The target is a DUF2158 domain-containing protein from Sphingomonadaceae.

Target sequence: MAQVEVFDEEDAREPLFVGEFGFLPRAGESLSIEVDGAFSYYRVTEVWFRHDEESDAFQPCLRVELED

Starting binder sequence: NVRLRVPVSPAQPNRMSPRFILKVFKHRAAKRGIELSKEDVERMVDVADRLIARAGEEPLVRTLELAGRRIVIVVQGDVLTVYVEEQ

In silico complex, binder last:
Amino acid sequence: MAQVEVFDEEDAREPLFVGEFGFLPRAGESLSIEVDGAFSYYRVTEVWFRHDEESDAFQPCLRVELED
Amino acid sequence: NVRLRVPVSPAQPNRMSPRFILKVFKHRAAKRGIELSKEDVERMVDVADRLIARAGEEPLVRTLELAGRRIVIVVQGDVLTVYVEEQ
């Protein structure tokens, strides 16, 4: 499993959070996250890989939009 | 009314950051008619970060005046609580 950086804004320099994913979702799919006993839902809008020059690996990244 | 109480991690970037939680709070507050701006979220994050830096067994409490409401932020140990104070 890989750690995936999740972003909520186009210009964000830091992820909203980092999570472990068994498989990367595709654009259009949803994330359901329980926060204090209630679910918050995010729609995946983009999926990409960012090259890490230091490790020469590709970091998986998601962009999401918060919805209900 | 509008309240969140969750464990948070002080390290960045991380899975349960104060910023993530406070953005969720903004969204849930909006559903109750309380419109917090992006700047309001940044003020709450700044306060939460400062309290987390001093966190221990005693609860640390700060109240902010945002969007015409009183927002209370409490940090105790590794737990962040944020809520709209009832009038």

Nothing here has been measured at the bench; the structures and all effects on binding are computed.

The first step, Lys23→Arg/His27→Arg in the binder's first helix, leaves predicted binding about where it was. Arg23 keeps the lysine's salt bridges to target Asp8 and Glu9. Arg27 still rests against target Leu66 and adds a salt bridge and a hydrogen bond to Asp68. The extra contacts bring no evident benefit, and neither mutation is kept.

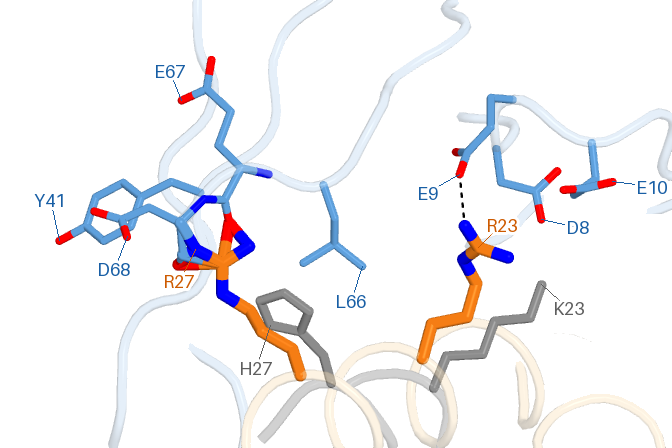
Lys23→Arg/His27→Arg near target Asp8, Glu9, Leu66 and Asp68, with old side chains gray, new ones orange and target residues blue. These views use one predicted model apiece and draw its polar contacts as dashes; only those that persist from model to model count as bonds in the text.

Ala53→Pro, in the second helix, is also expected to have little effect on affinity and is dropped. Neither side chain holds a contact with the target. In a binder loop, Met16 settles against target Val35 and Ser17 hydrogen-bonds to the backbone of target Leu16, just as in the previous step, again without an advantage.

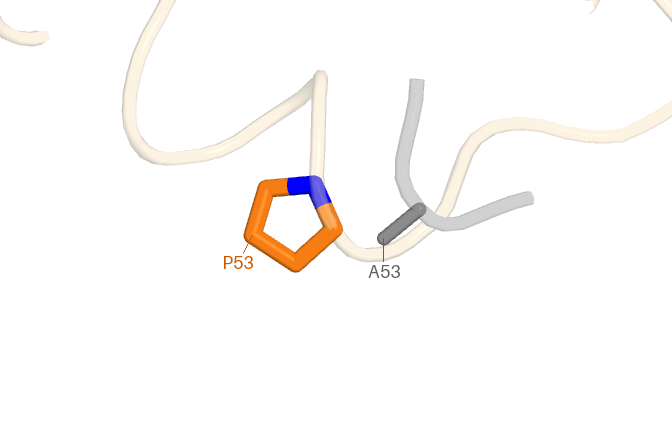
Ala53→Pro, with no target residue near enough to draw.

Leu4→Met/Val24→Phe gives a poorer predicted binder and is discarded. In the starting design, Leu4 on the first strand grazes target Val35 and Asp36, while Val24 on the first helix sits against that same valine. The variant cannot be placed reliably on the target. Crowding by the phenyl ring is plausible, but either mutation could be responsible.

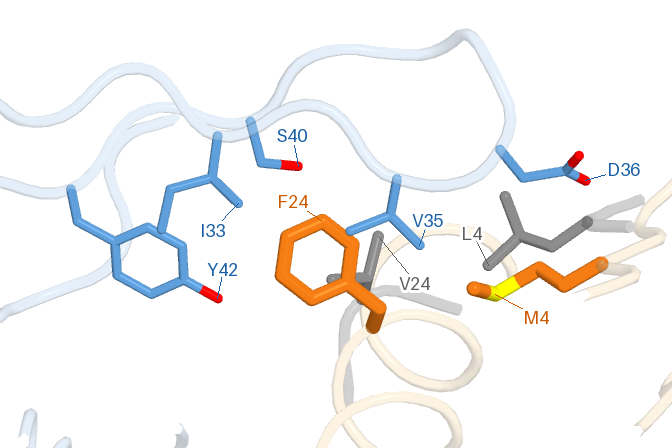
Leu4→Met/Val24→Phe beside target Ile33, Val35, Asp36 and Tyr42.

Taken alone, Lys23→Arg makes no real difference to predicted affinity. The arginine lies against target Asp8 and keeps that salt bridge, while trading Glu9 for Glu10 as its other partner. This acidic target loop seems to accept either positive side chain, and the lysine stays.

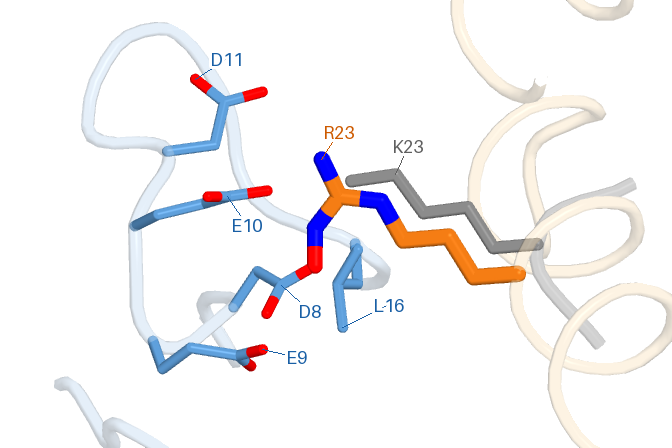
Lys23→Arg with target Asp8, Glu9 and Glu10.

With Asn14→Ile, in a binder loop, predicted binding is again level with the start. The asparagine only brushes target Leu16, Phe17 and Val18, whereas isoleucine leans on Phe17. That is a reasonable nonpolar pairing, but it earns nothing here, so the starting sequence remains the best design so far.

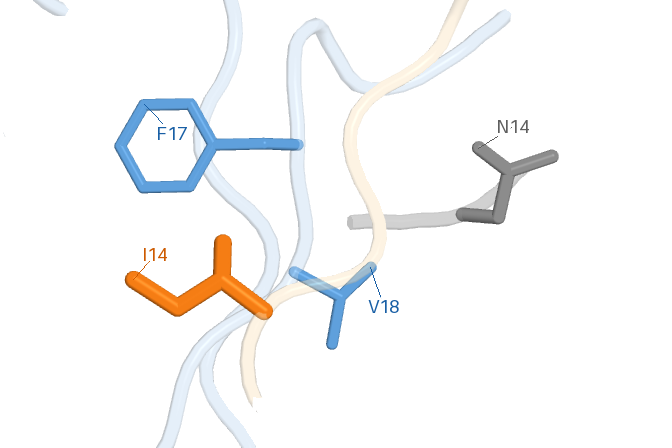
Asn14→Ile near target Phe17 and Val18, with the old binder laid onto the new pose.

Asn14→Asp/Arg28→Lys is expected to reduce affinity and is not kept. There is no dependable bound arrangement to inspect, but the old contacts offer clues. Arg28, on the first helix, hydrogen-bonds to target Ser40 and the backbone of Val35 and Ala38, a network that lysine's single amino group would struggle to reproduce. Binder Asp14 might also bring a charge near nonpolar target residues, and the two effects cannot be separated.

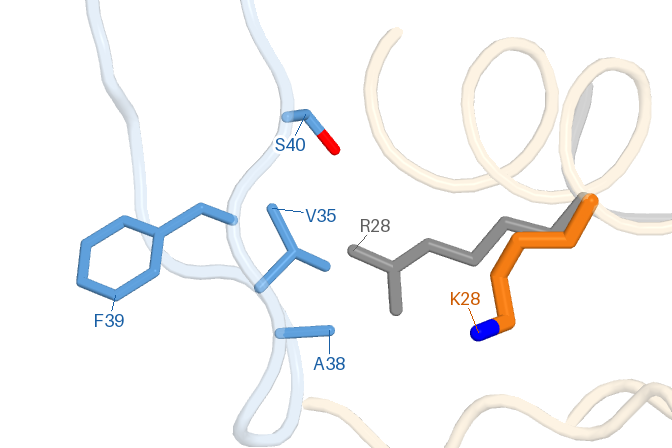
Arg28→Lys with target Val35, Ala38, Phe39 and Ser40.

Asp49→Arg/Asp78→Tyr gives a better predicted binder and becomes the best design so far. Neither aspartate engages the target consistently. Arg49, on the second helix, now forms a salt bridge with target Glu14, while Tyr78, in a binder loop, finds no lasting partner. The binder's Met16 and Ser17 contacts reappear, though they also accompanied neutral steps. Reversing a negative charge near an acidic target is the likeliest explanation, but neither mutation is tested alone.

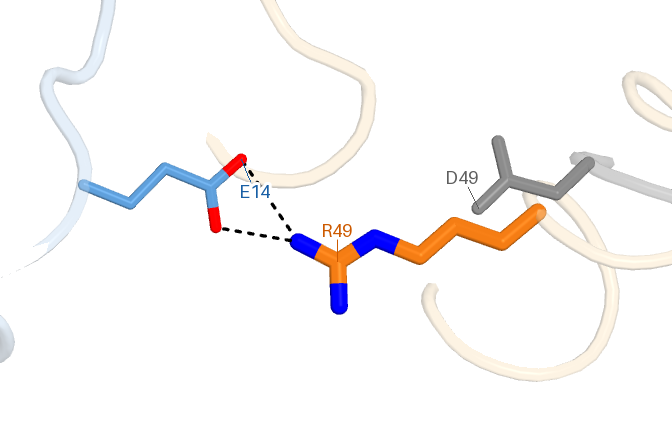
Asp49→Arg and target Glu14.

On this new background, Arg49→Lys leaves expected affinity essentially unchanged. Lysine makes the same salt bridge to target Glu14, suggesting that either positive group serves at this position. Arginine is retained.

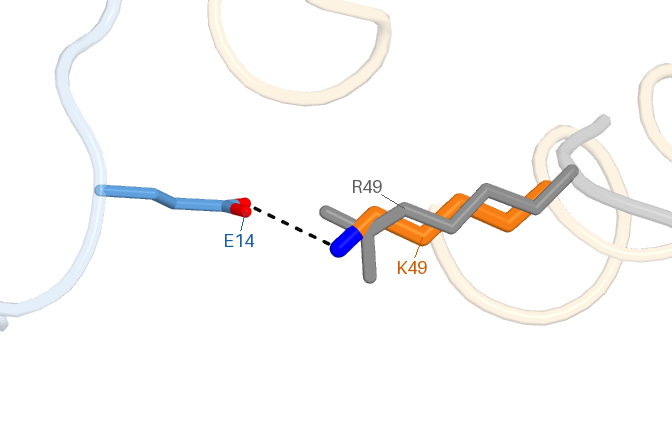
Arg49→Lys and target Glu14.

Glu42→Asp, also on the second helix, is expected to enhance affinity and is carried forward. Neither residue has a persistent target contact. Elsewhere, the backbone of binder Pro13 gains a hydrogen bond to target Gln3, and binder Lys23 meets target Leu16. The contacts do not explain how shortening this side chain helps.

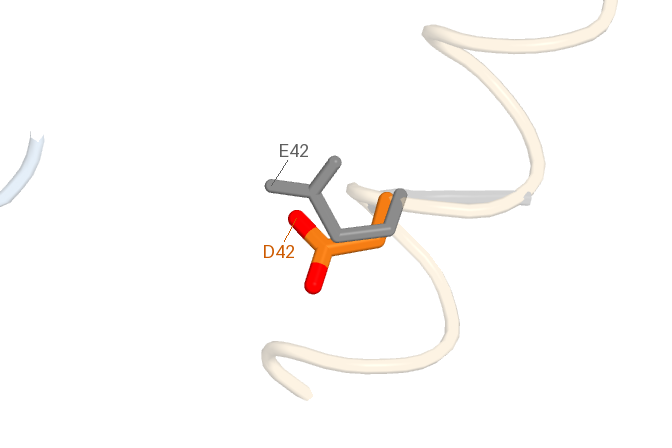
Glu42→Asp, with no target residue within drawing distance.

Asn14→Ile now returns, and the result is a far better predicted binder, which takes over as the best design so far. In this background the asparagine lies against target Gly19 and hydrogen-bonds to the backbone of Glu20; isoleucine instead nestles against Phe17. Binder Met16 adds contact with target Ile33, and binder His27 a hydrogen bond to target Asp68, while binder Pro13 loses its bond to target Gln3 and binder Ser17 its packing against target Leu16.

Better nonpolar packing along the loop may account for the gain. Yet isoleucine reached Phe17 earlier to no advantage, so its value appears to depend on the mutations acquired since.

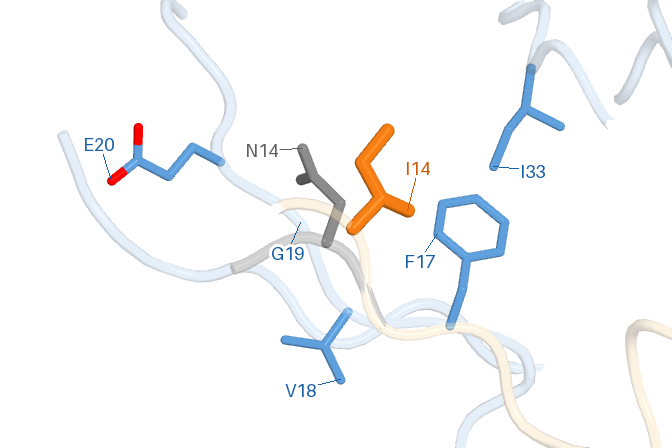
Asn14→Ile among target Phe17, Val18, Gly19, Glu20 and Ile33.

Arg19→Tyr/Val24→Ile, both on the first helix, is expected to reduce affinity sharply and is rejected. Arg19 bridges to target Asp8 and Glu14, touches Asp11 and hydrogen-bonds to the Glu14 backbone. Tyrosine contacts Asp8 and Leu16, with a hydrogen bond to the former, but cannot replace the salt bridges. Ile24 preserves the valine's contact with target Val35. Binder Lys23 also leaves target Leu16, and binder His27 loses its hydrogen bond to target Asp68. The missing charge is the main suspect, although the bulkier isoleucine may contribute.

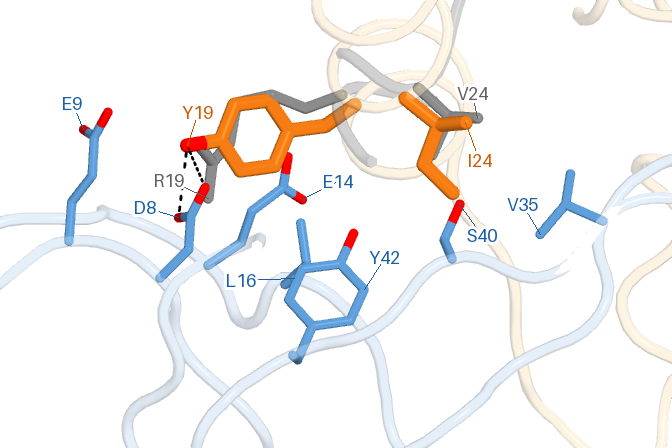
Arg19→Tyr/Val24→Ile with target Asp8, Glu14, Leu16 and Val35.

Arg28→Met produces a much poorer predicted binder, so arginine stays. Besides making its hydrogen bonds, Arg28 lies along target Val35 and Ala38. Methionine could offer similar nonpolar contact but cannot donate those bonds, and the variant has no well-defined position on the target. This single mutation points to the guanidinium group as an anchor, consistent with the earlier loss in the pair containing Lys28.

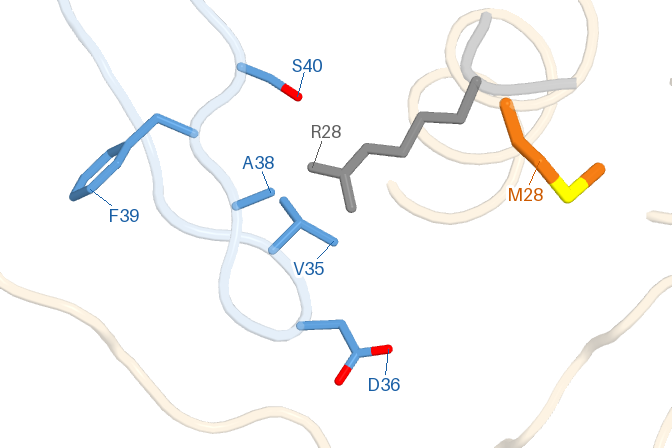
Arg28→Met near target Val35, Ala38 and Ser40, with the variant laid onto the earlier design's pose.

Next door, His27→Val hardly alters predicted binding and is not adopted. Histidine rests on target Leu66 and Asp68 and hydrogen-bonds to the latter, whereas valine scarcely reaches either. Binder Arg28 also loses its bond to target Ser40. These contacts seem dispensable, which hints that Arg28's bonds to the target backbone matter more.

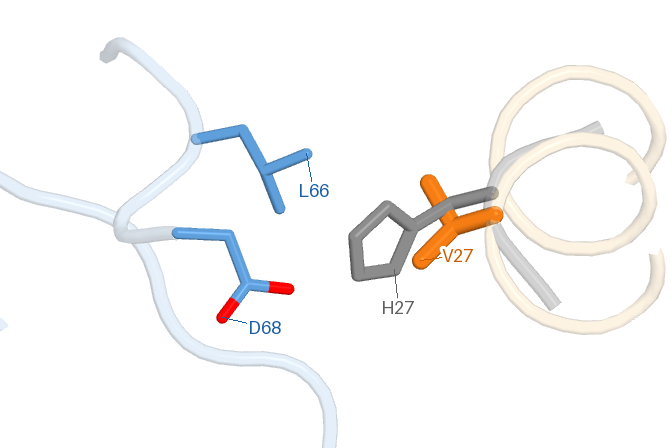
His27→Val beside target Leu66 and Asp68.

A far poorer predicted binder comes from Arg5→Asn/Arg19→Tyr, which is set aside. Position 5, on the binder's first strand, bonds to target Asp36 through its backbone, and asparagine preserves that. Tyr19 lies against target Glu14, Pro15 and Leu16, without arginine's salt bridges. Both pairs containing this tyrosine fare badly, strengthening the case against it without isolating it.

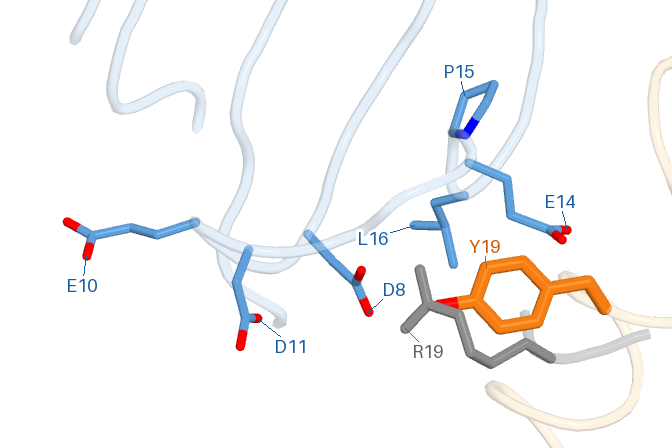
Arg19→Tyr among target Asp8, Asp11, Glu14, Pro15 and Leu16.

Lys23→Arg/Lys38→Asp is expected to reduce affinity, and both lysines are retained. Arg23 maintains the salt bridges to target Asp8 and Glu10 but gives up contact with Leu16. On the second helix, Lys38 only skims target Glu10, and aspartate puts a like charge beside it. Binder Arg19 also loses its hold on target Asp11 and Glu14. Repulsion is a plausible cause, since Lys23→Arg alone was neutral, albeit in the starting background.

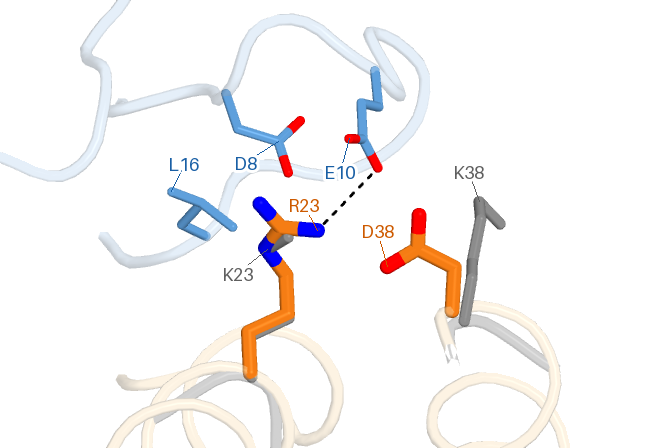
Lys23→Arg/Lys38→Asp with target Asp8, Glu10 and Leu16.

With Arg5→Glu/Phe20→Met the design is a poorer predicted binder, and the pair is dropped. Glu5 retains the backbone bond to target Asp36. Phe20, on the first helix, covers target Leu16, Phe17, Ile33, Val35 and Tyr42; methionine reaches all but Val35. Binder Ser17 gains packing on target Leu16 but loses its bond to Pro15, while binder Met16 leaves target Ile33 and binder Arg19 loses its salt bridge to target Glu14. Methionine may fill the patch less well, though the added negative charge could also hurt.

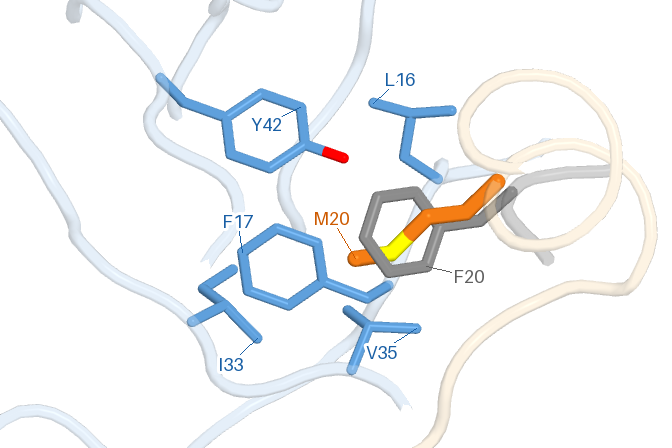
Phe20→Met against target Leu16, Phe17, Ile33, Val35 and Tyr42.

The best design overall carries Asn14→Ile/Glu42→Asp/Asp49→Arg/Asp78→Tyr and is a far better predicted binder than the start, with a confidently modelled interface.

Final binder sequence: NVRLRVPVSPAQPIRMSPRFILKVFKHRAAKRGIELSKEDVDRMVDVARRLIARAGEEPLVRTLELAGRRIVIVVQGYVLTVYVEEQ

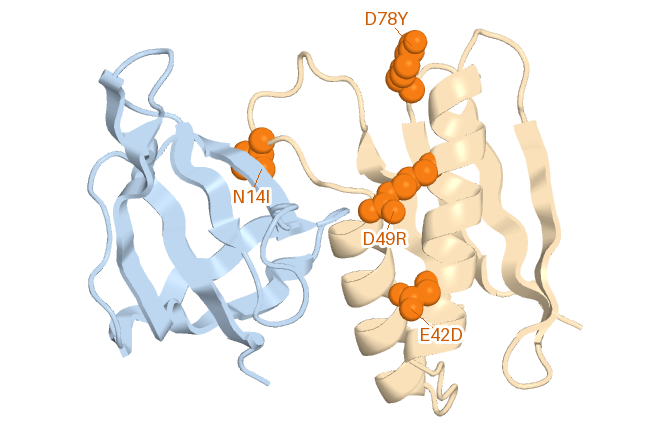
The final complex, with the target pale blue, the binder pale orange and side chains that differ from the start as orange spheres.

The predictions favor a binder with a nonpolar center: Phe20 on the target patch formed by Leu16, Phe17, Ile33, Val35 and Tyr42, flanked by binder Met16, Val24 and Ile14. The isoleucine pays off in the design that already has Asp42, Arg49 and Tyr78, and Asp42 itself helps for no visible reason. Alongside, binder Arg15 and Ser17 pair backbone to backbone with target Val18 and Leu16.

Around that center, they favor arginine at binder position 28, bonding to the backbone of target Val35 and Ala38, and positive charges facing target Asp8, Glu10 and Glu14: arginine at binder position 19, and lysine or arginine at 23 and 49. Binder position 27 is tolerant. The clearest thing to avoid is losing Arg28. On the less direct evidence of paired mutations, the predictions also disfavor tyrosine at binder position 19, methionine at 20, a bulky ring at 24 and a negative charge at 38.